# Varying an antibody Fv against a PhoU domain-containing protein

The target was a PhoU domain-containing protein from Actinoalloteichus hoggarensis, possibly a single domain of it. Its site lay mainly on helices, where many charged side chains surrounded a few hydrophobic ones.

Target sequence: MSVTDVVQQLRHAYSRLTTARQAAMVAENAIDEGRDVFDRDTMGSLRPQVDQICRLGRDAADDVRLAHIAIVAAQQFIDDYCVAVAGRGLAEFTPALGPSTARSGTPTALEAAPTDTGSPPNTNADRN

Starting Fv: VH: EVKLVESEGGLVQPGSSMKFSCTASGFTFSSYKMAWVRQVPGKGLEWVANIYLSSSSKDYLDSLKSRFIISRDNAKNILYLQMSSLKSEDTATYYCARQDFPLGYAYWGQGTTLTVSS VL: DIVMTQSQKFMSTSVGDRVSVTCKASQNVREFLAWYQQKPGQSPKALIYSANNRLSGVPDRFTGSGSGTDFTLTINNVQSEDLAYFCQQDRYYSRTFGGGTKLEIK

Folding the sequences together gives this model.
């Protein structure tokens, strides 16, 4: 399998991880917005059930955020590997209309888009 | 290319009101939480407010929530900060920022300066 | 509001040195801590997310560490353009910043 074939396979994997990131972002936003509404509507309450719901909401947000961080790390690893084998990262292959500007700067700008399709985000030439 | 451009700053007297706008381009504005952050000259950064995607949910620094209103127009891609009852301590450079979880605030405007002086 | 404390407002150092900038949170923020750099006349630039992850393009001389309430940004090989550093907690809805630490390069 040529270097070009490997990079193309990795571009596909990267794109699927971008879709997973979009799903995580939707979940994060929904949890944050729901928690914010609940906190405002129960402000000043001393009921133990309110405290428990707030803790569970924060735990849910933390869990989604950790999953999102893991997905970003995987994308960064893929990009670093492409640099090592092809001399340039996937960010440099992203079309001008790529989703949220691709891995030029993976982790990149990611849109909370509908989940039906998403292109790879952010391209940043800065790599460690 | 993600761009965030704040409106022109100004010099106002205490007790006045001021509204900043931040025009966004290069991304789907309605898909991102947005924030205002300010910096008093020679001092550190102070988070002011953020606003969620649909604009109905907002968070403020406790000391500012009675005087400041964050809002957004998703059709025009504009973020707003309405400031009322301004005090000399509100003198600062105000930045528009996009929340890029998990990356924090990865994109910032150039900043716009409010001076509140008698 | 969660208070973020950077106890050293100024640190004197020289080019090539290794410095550590500290940040303490008033509540447990787990890993959800970011570091920013700011140069004079510029907007802040994100360096580190989730306590120890560098953003793309950030040199490996910047290393983040810590969790919970105590965090450190370690800067190796300080350069003449390393100026001000801020921490920010990203766990709670208010995204509060530390007061900042300015390096004074001699």

All structures and outcomes here were predicted computationally, and none was tested experimentally. HC and LC mark the antibody's heavy and light chains, each numbered sequentially.

## Variant 1: HC p.Thr28Ser

HC Thr28, in CDR-H1, had no consistent contact with the target. With serine there, the Fv was about as good a predicted binder as before. The pose shifted and HC Ser28 made a backbone hydrogen bond to target Glu111, while LC Arg30 stopped packing against target Asp62, perhaps offsetting the gain. The starting Fv remained the working design.

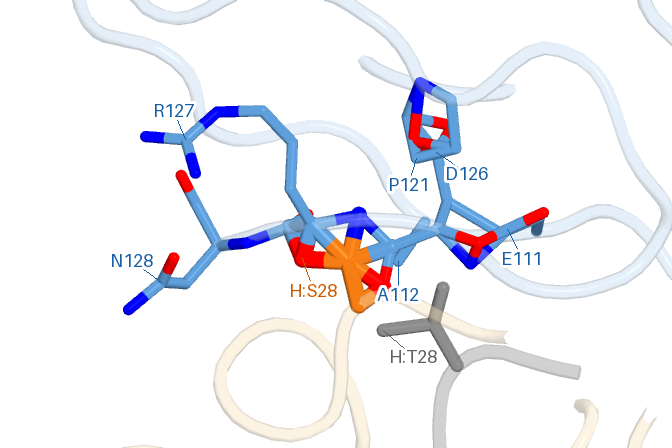
HC p.Thr28Ser near target Glu111 and Ala112, with the old side chain gray, the new one orange and target residues blue. Only one of the repeated predictions is pictured each time, with dashes for its possible hydrogen bonds; the text counts only contacts that most of the models share.

## Variant 2: LC p.Arg30Gly and LC p.Leu55Val

LC Arg30 of CDR-L1 lay against target Asp62 in a salt bridge, whereas LC Leu55 of CDR-L2 had no regular partner. The variant was a far poorer predicted binder and could not be placed reliably on the target. Losing the charge pair was a plausible cause, although neither change was tried alone.

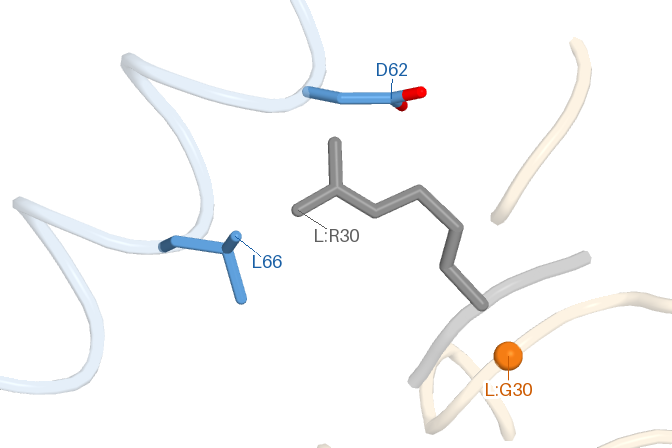
LC p.Arg30Gly beside target Asp62 and Leu66.

## Variant 3: HC p.Thr28Ser and HC p.Arg98Gly

The serine change returned alongside removal of an arginine at the base of CDR-H3. Neither original residue consistently touched the target. The result was a comparable predicted binder, and the working design stood. Although the pose shifted, neither new residue settled into a contact, suggesting that these side chains mattered little to the interface.

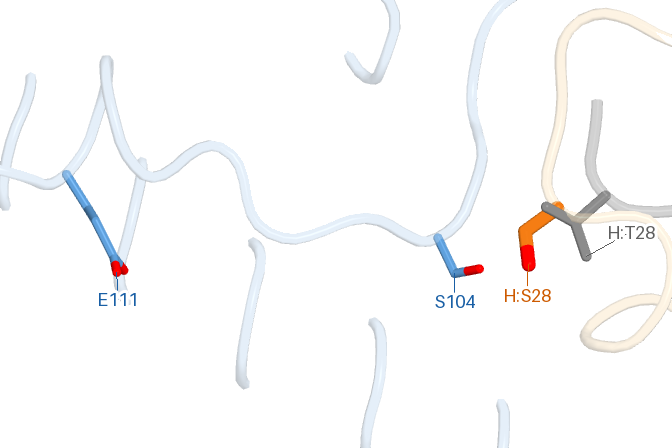
HC p.Thr28Ser with target Ser104 and Glu111.

## Variant 4: LC p.Arg30Asn and LC p.Phe32Leu

Within CDR-L1, LC Arg30 paired with target Asp62, and LC Phe32 rested across target Asp62, Arg65, Leu66 and Ile69. Replacing both gave a much poorer predicted binder with no dependable pose. Asparagine lacks the positive charge and leucine the broad, flat ring, so either loss could have contributed.

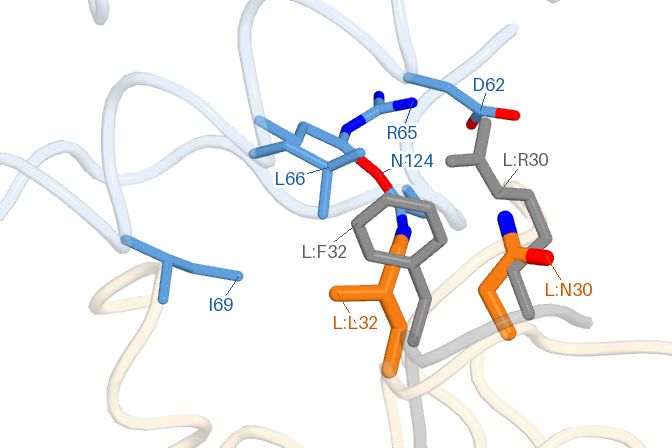
LC p.Arg30Asn and LC p.Phe32Leu by target Asp62, Arg65, Leu66 and Ile69.

## Variant 5: HC p.Ser31Gly and LC p.Tyr49Phe

HC Ser31 of CDR-H1 touched target Glu111 and Ala112, hydrogen-bonding to the latter's backbone. The framework residue LC Tyr49 only grazed target Val72. This variant was a better predicted binder and became the working design.

LC Phe49 now packed against target Val72, while HC Gly31 just brushed target Met25 and Asn29. In the shifted pose, target Arg35 gained a hydrogen bond with HC Tyr52 and a salt bridge with HC Asp59, and the HC Ser54 backbone bonded to target Glu33. Losing the tyrosine hydroxyl may have suited the nonpolar valine, and glycine may have let the heavy chain resettle, but their shares could not be separated.

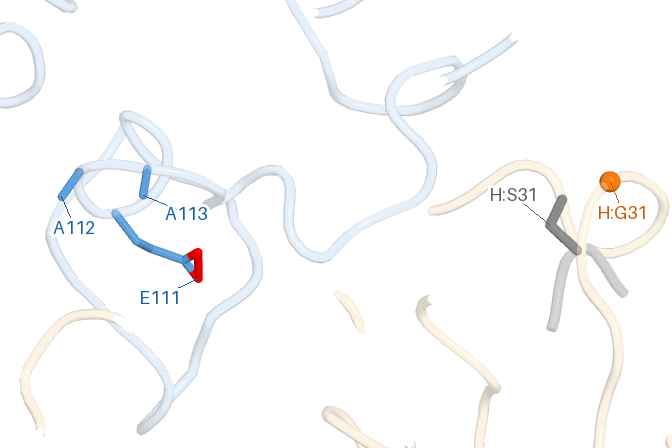
HC p.Ser31Gly with target Glu111, Ala112 and Ala113.

## Variant 6: HC p.Tyr52Asp and HC p.Leu53Glu

In CDR-H2, HC Tyr52 covered target Asp32 and Glu33 and bonded to target Arg35. HC Leu53 leaned on target Asn29, its backbone hydrogen-bonded to target Glu33. The doubly acidic variant proved a far poorer predicted binder, lacking a reliable pose. Its carboxylates probably repelled this already acidic stretch of helix, besides giving up packing surface.

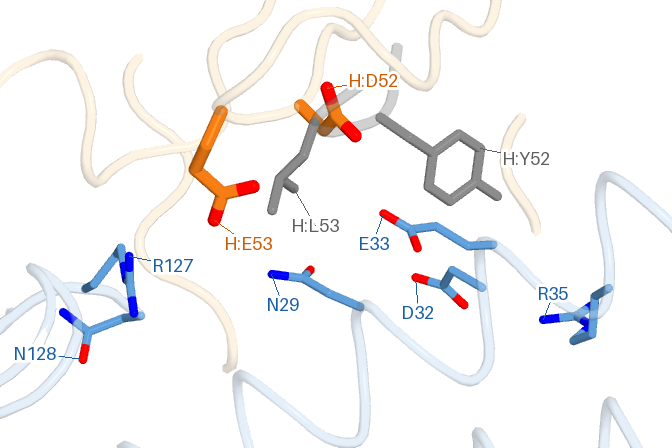
HC p.Tyr52Asp and HC p.Leu53Glu near target Asn29, Asp32, Glu33 and Arg35.

## Variant 7: LC p.Phe32Tyr and LC p.Arg95Tyr

LC Phe32 still spanned target Asp62, Arg65, Leu66 and Ile69. LC Arg95 of CDR-L3 formed a salt bridge with target Glu28 but sat near the like-charged target Arg65. A much poorer predicted binder resulted, and its placement was uncertain. A crowded hydroxyl or the lost salt bridge may have outweighed any relief from repulsion.

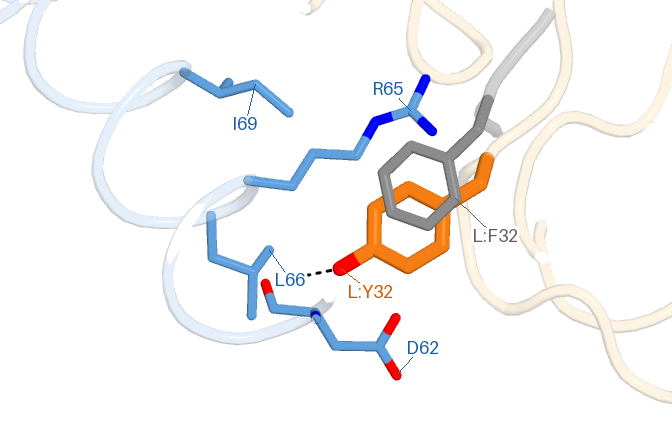
LC p.Phe32Tyr among target Asp62, Arg65, Leu66 and Ile69.

## Variant 8: LC p.Phe32Glu and LC p.Asp90Glu

Glutamate replaced both that same phenylalanine and LC Asp90 of CDR-L3, whose backbone bonded to target Arg65. The variant was a poorer predicted binder and adopted a different pose. LC Glu32 formed salt bridges with target Arg35 and Arg58, while LC Glu90 paired with the latter and bonded to the former through its backbone. These charge pairs apparently did not make up for the original packing.

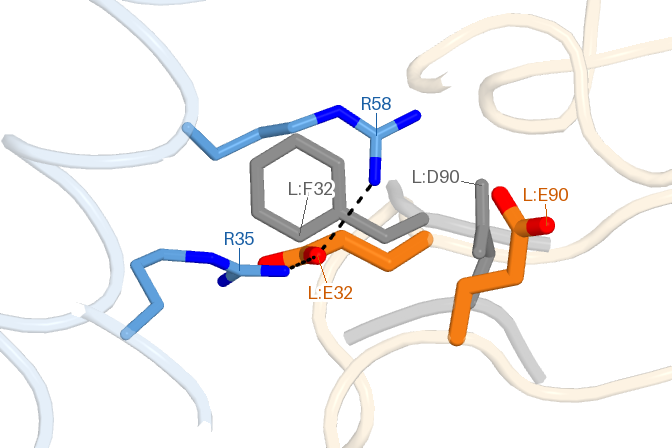
LC p.Phe32Glu and LC p.Asp90Glu near target Arg35 and Arg58, with the old binder laid onto the new pose.

## Variant 9: HC p.Phe101Arg and LC p.Phe32Glu

HC Phe101 of CDR-H3 lay against target Glu28, Arg65 and His68, sharing the arginine with LC Phe32. Exchanging both rings for charged groups produced a far poorer predicted binder with no credible pose. Aromatic faces can pack along an arginine, so target Arg65 probably lost useful neighbors while acquiring a like charge nearby.

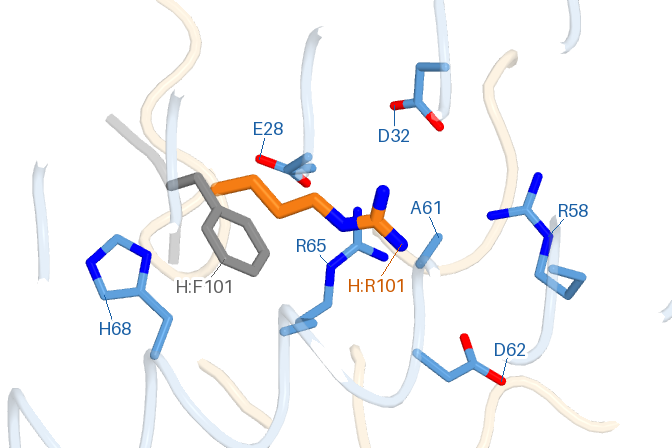
HC p.Phe101Arg near target Glu28, Arg65 and His68, with the variant laid onto the earlier pose.

## Variant 10: HC p.Gly31Tyr and HC p.Pro102Tyr

HC Gly31 scarcely reached target Met25 and Asn29, whereas HC Pro102 of CDR-H3 sat on target His68, Ile69 and Val72. With two tyrosines, the Fv was a poorer predicted binder. It took a different pose, with HC Tyr31 against target Asp126. HC Tyr102 kept the proline's partners and added a hydrogen bond to target Arg21, so the contacts alone did not explain the decline.

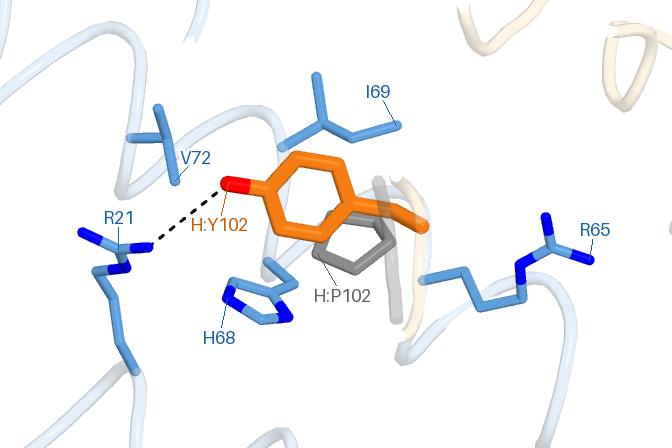
HC p.Pro102Tyr with target Arg21, His68, Ile69 and Val72.

## Variant 11: HC p.Gly104Arg

HC Gly104 of CDR-H3 made no lasting target contact. This single change yielded a far poorer predicted binder, for which no trustworthy pose emerged. No lost contact accounted for it. The loop may have needed glycine's small size or backbone freedom, or the new charge may have approached target Arg65.

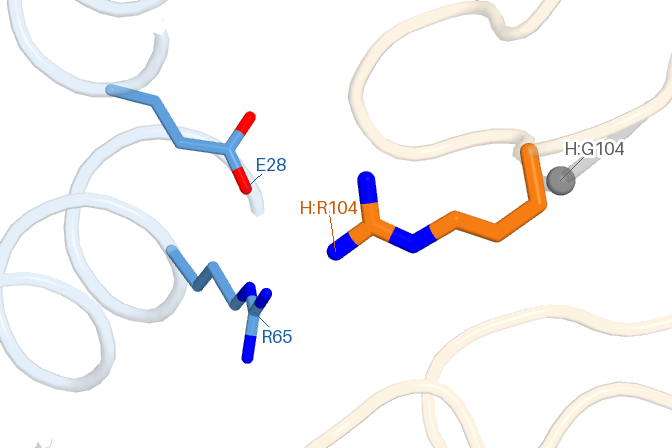
HC p.Gly104Arg near target Glu28 and Arg65.

## Variant 12: HC p.Asp100His and LC p.Phe32Ala

HC Asp100 of CDR-H3 had no stable target partner, while LC Phe32 covered the patch around target Arg65 and Leu66. The pair of changes made a much poorer predicted binder without a well-defined pose. Alanine probably left that patch uncovered, although an effect of histidine on the loop could not be excluded.

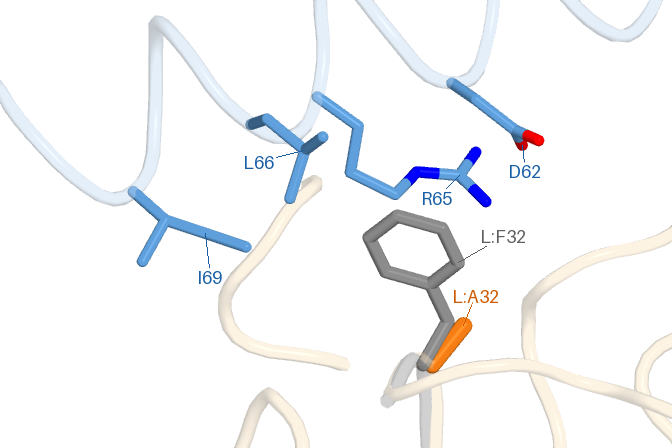
LC p.Phe32Ala by target Asp62, Arg65, Leu66 and Ile69, with the variant laid onto the earlier pose.

## Variant 13: HC p.Lys33Arg and HC p.Asp59Ser

HC Lys33 of CDR-H1 formed a salt bridge with target Asp32. HC Asp59 of CDR-H2 paired with target Arg35 but lay close to the like-charged target Asp36. Together the changes gave a better predicted binder, and both entered the working design.

HC Arg33 kept the salt bridge and added packing against target Asn29, while HC Ser59 hydrogen-bonded to target Asp36. As the pose shifted, HC Tyr52 switched its hydrogen bond from target Arg35 to Asp36. HC Ser57 bonded to target Glu33, which lost its bonds to the HC Leu53 and Ser54 backbones. Relieved repulsion and arginine's broader surface may both have helped.

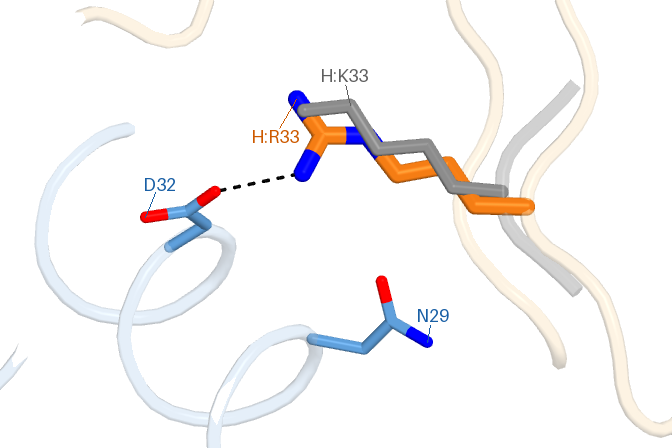
HC p.Lys33Arg beside target Asn29 and Asp32.

## Variant 14: LC p.Tyr93Leu

LC Tyr93 of CDR-L3 rested on target Asp36. Leucine made the Fv a better predicted binder and was retained. With a shift in pose, it packed against target Asp32, Arg35 and Asp36. The smaller, branched side chain probably fitted more closely between these helical turns, where even charged residues offer nonpolar carbon atoms.

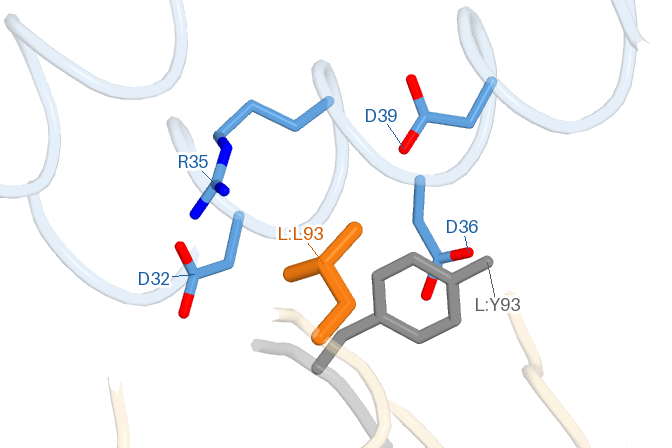
LC p.Tyr93Leu with target Asp32, Arg35, Asp36 and Asp39.

## The final design and the target's preferences

Variant 14 was the best overall, a far better predicted binder than the starting Fv, with a confidently modelled interface. It carried HC p.Ser31Gly, HC p.Lys33Arg, HC p.Asp59Ser, LC p.Tyr49Phe and LC p.Tyr93Leu.

Final Fv: VH: EVKLVESEGGLVQPGSSMKFSCTASGFTFSGYRMAWVRQVPGKGLEWVANIYLSSSSKSYLDSLKSRFIISRDNAKNILYLQMSSLKSEDTATYYCARQDFPLGYAYWGQGTTLTVSS VL: DIVMTQSQKFMSTSVGDRVSVTCKASQNVREFLAWYQQKPGQSPKALIFSANNRLSGVPDRFTGSGSGTDFTLTINNVQSEDLAYFCQQDRYLSRTFGGGTKLEIK

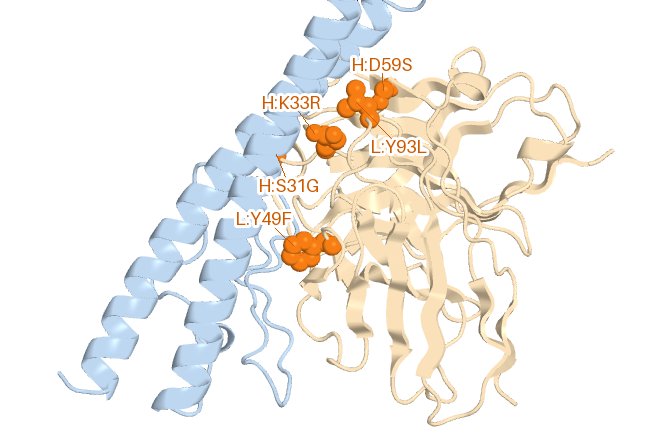
The final complex, with the target pale blue, the binder pale orange and side chains differing from the start as orange spheres.

Along the acidic face of target Asp32, Glu33 and Asp36, the predictions favored a positive charge at HC Arg33, neutral hydrogen-bonding groups at HC Tyr52, Ser57 and Ser59, and compact hydrophobic packing at LC Leu93. Around target Asp62 and Arg65, they favored keeping the charge of LC Arg30 and the rings of LC Phe32 and HC Phe101. The patch at target Ile69 and Val72 suited nonpolar HC Pro102 and LC Phe49. Most of these preferences rested on paired changes or contacts alone.

The predictions disfavored acidic residues at HC positions 52 and 53 together, paired tyrosines at HC positions 31 and 102, arginine in place of HC Gly104, and every combination that replaced LC Arg30 or LC Phe32.